Mutations in a minibinder against a nuclear transport factor 2 family protein

Target, a nuclear transport factor 2 family protein from Gammaproteobacteria (possibly a single domain of it): MSLEQRIARLEALEAIRQLKHRYLNACDLKQTEDIADCFAEGEVLIDYGPLGVFRERDSFVALYRELACHARVIDLHHGANPEIELLSEDEAQGRWALWYFNLDGETGATRQLGGFYQDRYRRVGGQWKIVATCFAAHSEVTRS

Starting binder, 78 residues: DDKERAIRLLKLARIFKLGAERYLDRNDDDNARNRRNKRKVKSMLRKLNDAIDKAEKGGSDEAAKIFEDILADLFFFI

The site centred on a largely extended stretch of the target, D47 to E56, and the helix that follows, S59 to A68, with further strands alongside. The starting binder laid its first helix across both elements, reached target P50 with its second helix and L67 with its third, and ended in a hydrophobic tail. All structures and binding outcomes here were predicted computationally, and none was measured in an assay. Each candidate carried mutations in the binder and was compared with the best design so far, initially the starting sequence.

Candidate 1 combined G19D, L71V and F76H, and its predicted affinity decreased. In the starting binder, G19 had formed a backbone-to-backbone hydrogen bond with target V53, L71 had rested on target L67, and F76 had lain against target R111 and E140. The mutant could not be placed reliably on the target. A charged side chain so close to the target's backbone may have been hard to accommodate, but the mutations were not tested separately.

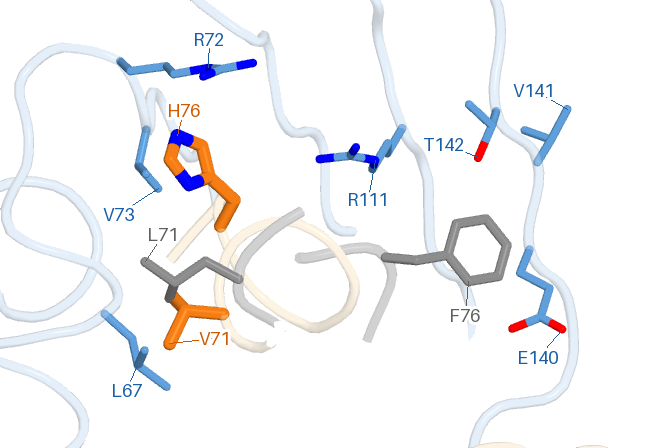
F76H and L71V on the earlier design's pose, near target L67, V73, R111 and E140, with old side chains gray, new ones orange and target residues blue. The close-ups each come from a single predicted structure, whose polar contacts are dashed; the text counts only contacts that most of the models share.

Candidate 2, with F16M, Y23M and L71N, underperformed in silico. Methionine preserved the contacts of position 23 with target G49 and P50, but at position 16 it reached target L63 and no longer L67. Binder N71 also left L67, making a backbone hydrogen bond to target R111. Binder K40 gained a salt bridge with target E140 and binder M44 met target P50, while the backbone bond to target V53 disappeared. The lost packing and strand contact plausibly outweighed the gains.

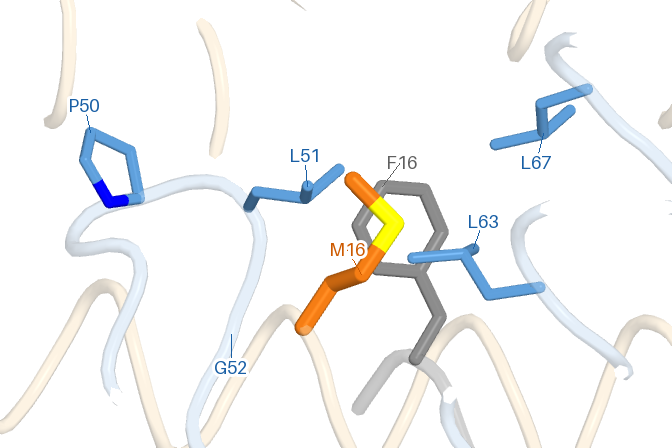
F16M beside target P50, L51, G52, L63 and L67.

Candidate 3 carried G19A alone, which was predicted to improve binding greatly. Alanine, in the first helix, retained the backbone hydrogen bond with target V53 and added packing against target G52 and F54, although binder F16 lost touch with target L67. The methyl group probably filled a small gap against the strand, and alanine also favors a helix more than glycine does. This became the best design so far.

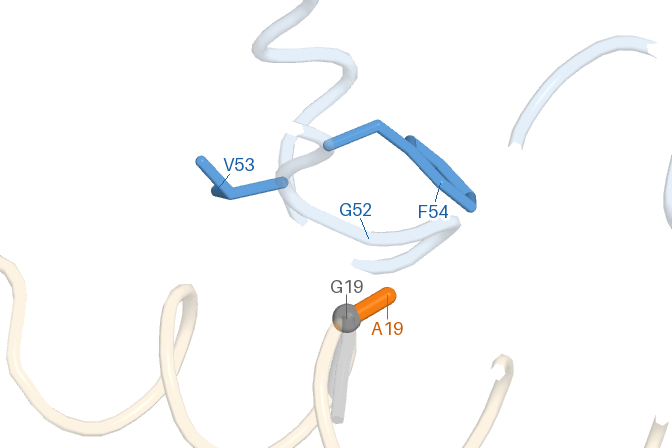
G19A next to target G52, V53 and F54.

Candidate 4 introduced L9P, L12I and F76Y, and the predicted effect was strongly negative. Binder I12 touched target A62 and E66 as leucine had, but P9 lost a marginal contact with E66. In the tail, F76 had by now been lying on target L67 with a backbone hydrogen bond to target Y100, whereas Y76 found no stable partner. The binder shifted, and its I78 left target Y48 and F135. Proline may have distorted the first helix, though the tail changes could also have contributed.

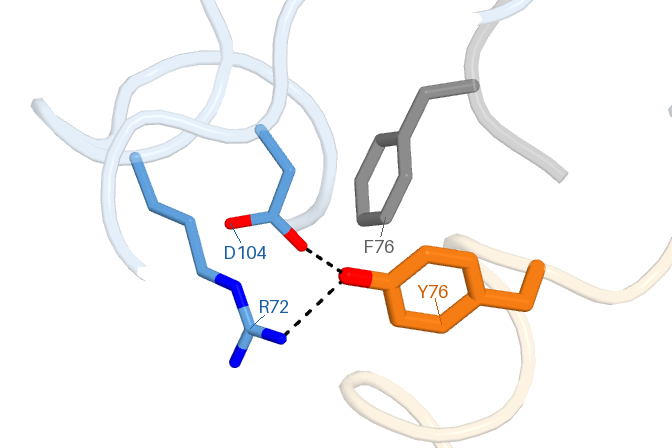
F76Y with the old binder laid onto the new pose, near target R72 and D104.

In candidate 5, Y23N, F76I and F77I lowered predicted affinity sharply. The mutations removed aromatic rings from the first helix, where Y23 had covered target G49 and P50, and from the tail, where F76 and F77 had met target L67 and Y100, respectively. No dependable pose emerged, so the loss of broad nonpolar surfaces was only a possible explanation.

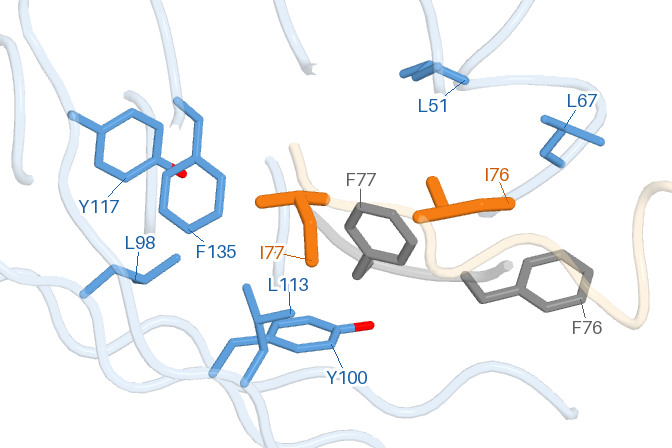
F77I and F76I among target L51, L67, L98, Y100, L113, Y117 and F135.

Candidate 6 contained L12E, R22H and L74V, a set expected to hurt binding severely. Binder L12 had packed against target A62 and E66, R22 against target V53 and R55, and L74 only lightly against target L67. The model could not settle on a position for the mutant. Glutamate at position 12 would have put a negative charge beside target E66, a plausible source of repulsion.

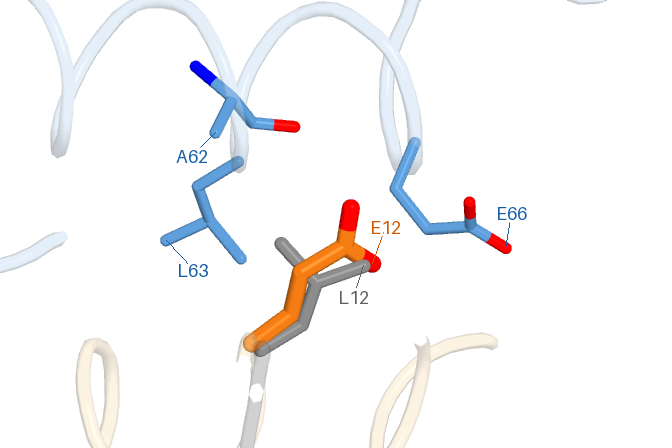
L12E on the earlier design's pose, facing target A62, L63 and E66.

Candidate 7, carrying L9R, L12Y and I78N, underperformed by a wide margin in silico. Binder R9 formed a salt bridge with target E66, and Y12 kept E66 but lost A62. The terminal I78 had nestled among target Y48, L51, L113, Y117 and F135, whereas asparagine merely grazed F135, and the binder moved. The new salt bridge apparently could not compensate for lost hydrophobic packing.

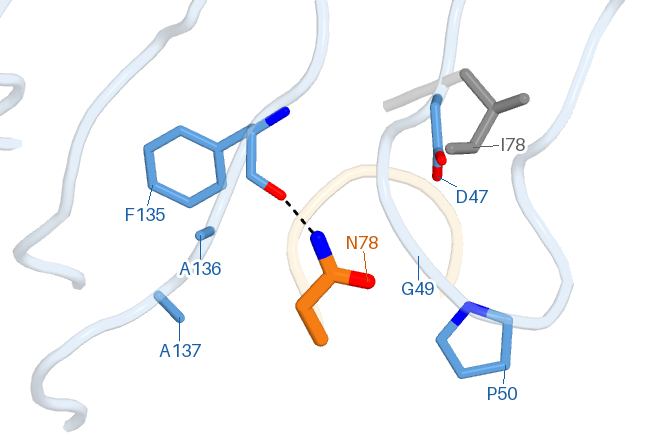
I78N with the old binder laid onto the new pose, near target D47, G49, P50, F135 and A137.

Candidate 8 brought together V41F, F76N and F77I, and the predicted effect was large and negative. Binder V41, in the second helix, had sat against target P50, while the tail phenylalanines had engaged target L67 and Y100. With no reliable pose available, crowding at P50 could not be distinguished from a loss of tail packing.

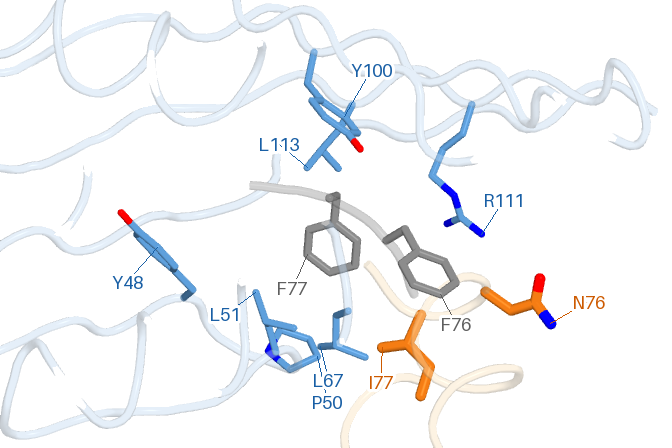
F77I and F76N on the earlier design's pose, near target L51, L67, Y100 and L113.

For candidate 9, with R26A, L71V and F76M, predicted affinity decreased steeply. Binder R26, in the loop after the first helix, had formed a salt bridge with target D47, which alanine cannot do. Binder L71 and F76 had both touched target L67. The mutant's placement was uncertain, and either the missing charge or the altered packing could have been responsible.

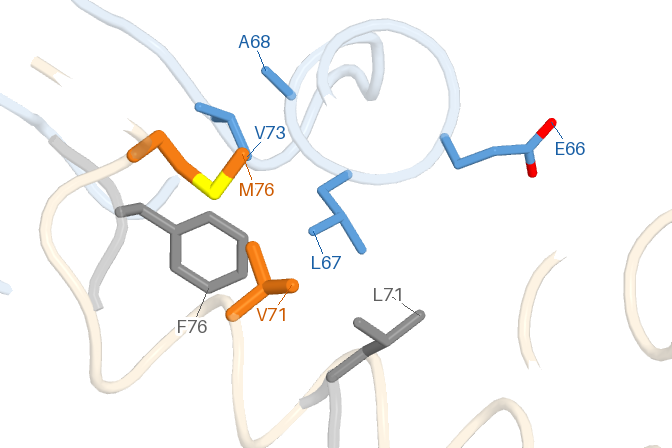
F76M and L71V near target E66, L67, A68 and V73.

Candidate 10 made the single mutation A19V, which was predicted to impair binding severely. Alanine had fitted against target G52 and F54 while its backbone bonded to target V53, but valine yielded no credible pose. Together with G19A, this suggested room for a methyl group and little more. A branched side chain probably held the helix away from the strand.

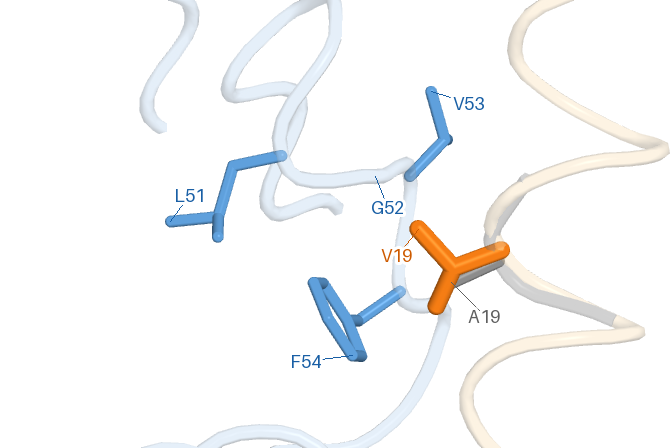
A19V on the earlier design's pose, against target L51, G52, V53 and F54.

Candidate 11 combined A64Q, L71K and F77H, and it outperformed the best design so far in silico. Binder K71, in the third helix, kept leucine's packing on target L67 and added a salt bridge with target E66. Lysine suits such a boundary, with a nonpolar stem and a charged tip. Binder position 64 had no lasting target contact before or after, and H77 lost phenylalanine's contact with target Y100. Elsewhere in the binder, F16 regained target L67, F67 and E68 approached target E66, the latter with like charge, and I78 left target Y48 and F135. The salt bridge was a likely contributor, though not isolated, and all three mutations were carried forward.

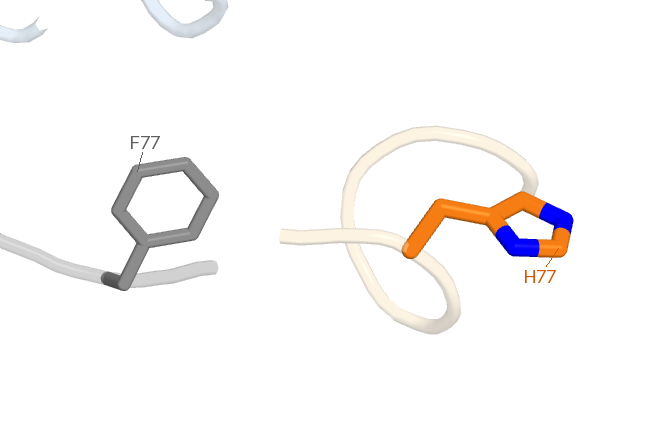
F77H with the old binder laid onto the new pose and no target residue close enough to be drawn.

Candidate 12, with A19E, N37Q and F76L, was expected to hurt binding badly. Binder N37 had rested on target P50, and F76 was by then only brushing target R72 and D104. No trustworthy pose was obtained. Given the valine result, the likeliest cause was a long, charged glutamate in the tight space between binder position 19 and target G52 and F54.

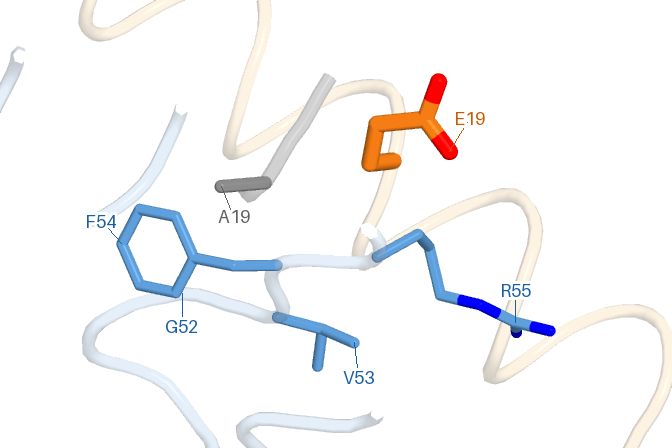
A19E beside target G52, V53, F54 and R55.

Candidate 13 changed only R26Y, and predicted affinity fell substantially. Arginine had both packed against target D47 and paired with its charge. Tyrosine did neither and made only a glancing contact with target R55. Although binder F16 gained target L51, the result pointed to an important role for the D47 salt bridge.

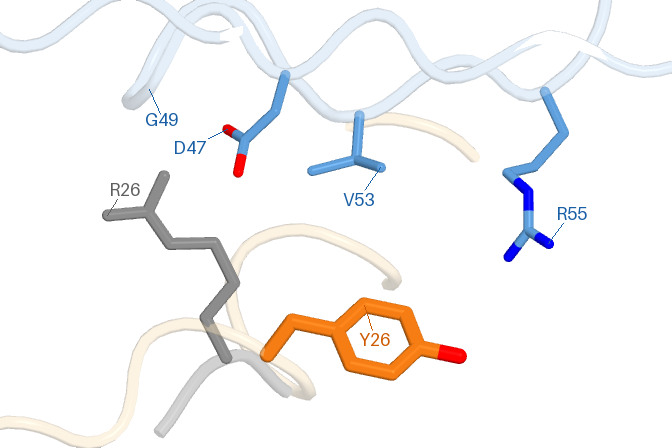
R26Y near target D47, G49, V53 and R55.

In candidate 14, R8N, A19L and I78W were predicted to impair binding heavily. Binder R8 had formed a salt bridge with target E66, A19 had fitted against target G52 and F54, and I78 had lain on target P50 and L51. The mutant had no well-defined placement. Leucine probably overfilled position 19, so the result said little about asparagine or tryptophan individually.

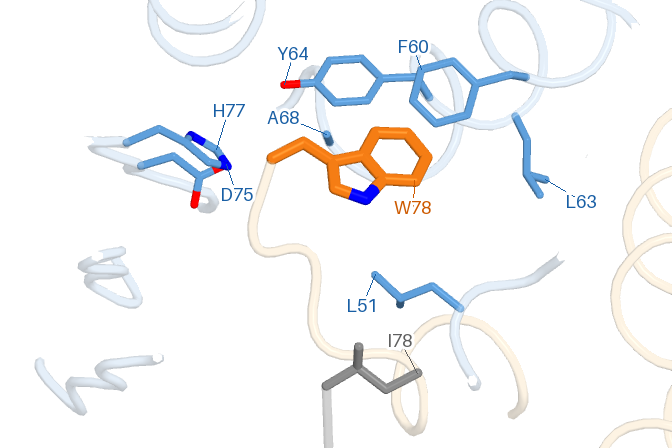
I78W on the earlier design's pose, near target L51, F60, L63, Y64 and A68.

Candidate 15 carried I78F alone, and predicted affinity was essentially unchanged. Phenylalanine lay on target P50 and L51 as isoleucine had, and added a backbone hydrogen bond to target R111. Either hydrophobic residue seemed adequate in this setting, and the mutation was not adopted at this point.

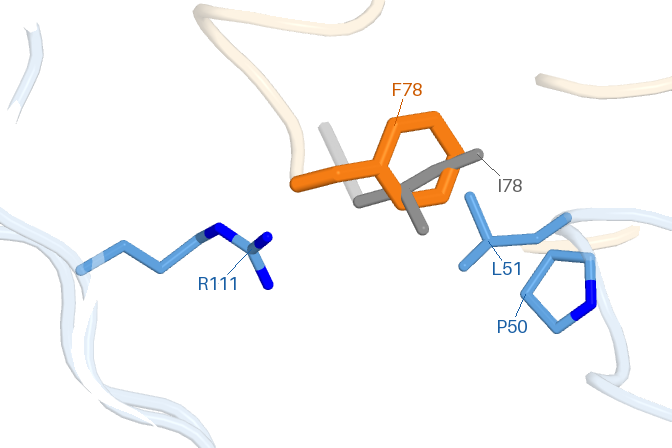
I78F beside target P50, L51 and R111.

Candidate 16 made the single mutation R26M, whose predicted effect was negative. Methionine packed against target V53 but gave up the salt bridge with target D47. The decrease was smaller than with tyrosine, perhaps because the flexible chain found a nonpolar partner. Neither uncharged residue could stand in for arginine.

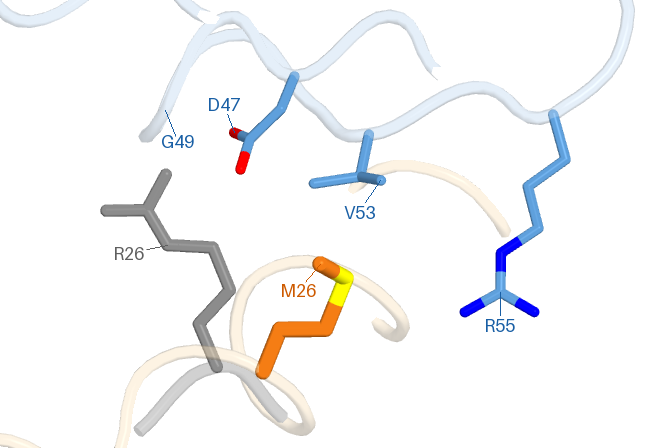
R26M near target D47, G49, V53 and R55.

Candidate 17 combined N31S, M44R and I78F, and its predicted affinity increased. Binder position 31 remained away from the target. In the second helix, M44 had made no consistent contact, whereas R44 donated a hydrogen bond to the backbone of target P50. Binder F78 moved from P50 into a hydrophobic patch of target L51, F60, Y64, L67 and A68. Binder H77 now packed on target L98 and hydrogen-bonded to target Y117, and binder F16 reached target L51. Because I78F alone had been neutral, the gain apparently required at least one of the other mutations, perhaps R44 helping to seat the tail. This candidate became the best design so far.

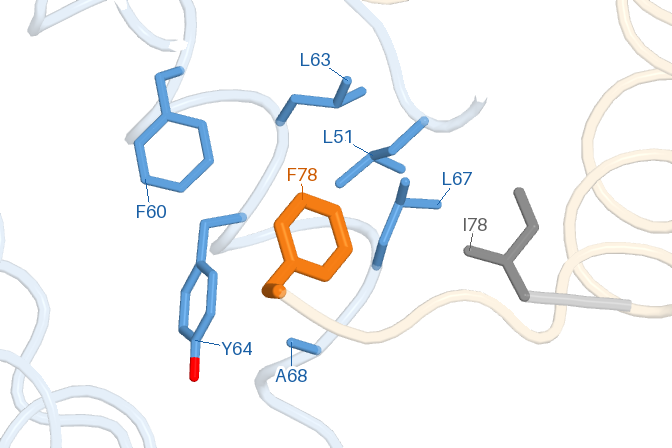
I78F with the old binder laid onto the new pose, among target L51, F60, L63, Y64, L67 and A68.

Candidate 18, with R22N, D53A and F76H, performed about equally in silico. Binder R22 had formed a salt bridge with target E56 but also sat near the like charge of target R55. Asparagine gave up both, kept the packing on target V53 and hydrogen-bonded to its backbone. Binder position 53 contacted the target in neither form, and H76 lost phenylalanine's packing on target P50 and L51. Gains and losses may have cancelled, and the mutations were not retained.

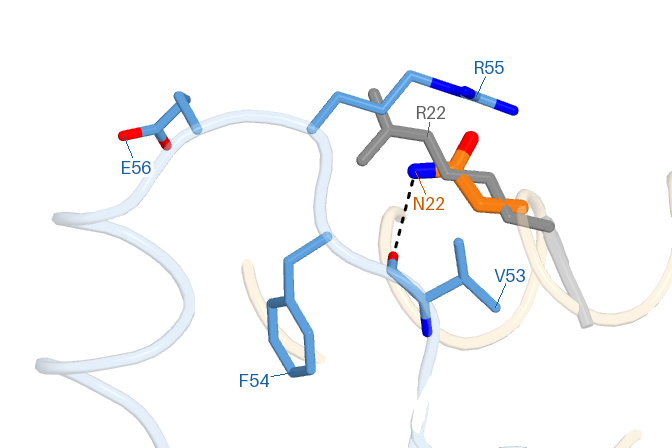
R22N near target V53, F54, R55 and E56.

The best design overall was candidate 17, which carried G19A, N31S, M44R, A64Q, L71K, F77H and I78F. It far outperformed the starting binder in silico, and its interface was predicted with confidence.

Final binder sequence: DDKERAIRLLKLARIFKLAAERYLDRNDDDSARNRRNKRKVKSRLRKLNDAIDKAEKGGSDEAQKIFEDIKADLFFHF

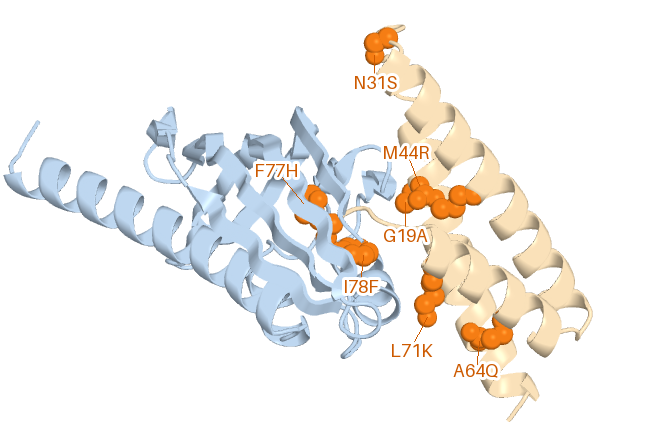
The whole final complex, with the target pale blue, the binder pale orange and the side chains that differ from the start as orange spheres.

The predictions most clearly favored alanine at binder position 19, packed against target G52 and F54 with a backbone bond to V53, and arginine at position 26, paired with target D47. They also favored designs with nonpolar L12 and F16 against the target's helix, and with Y23, N37, V41 and the hydrogen-bonding R44 around target P50. Positive R8 and K71 complemented target E66. In the tail, F78 filled the patch around target L51, F60 and Y64, and binder H77 reached target Y117. Support for these latter positions came from contacts and combined mutations, and the tail's contacts varied between models. Binder positions 22 and 76 tolerated polar replacements in one combination.

The predictions argued against anything larger than alanine at position 19 and against removing the positive charge at position 26. Less directly, they disfavored an acid facing target E66 at position 12, proline within the first helix, a polar residue at position 78, and replacing F76 and F77 together with nonaromatic residues.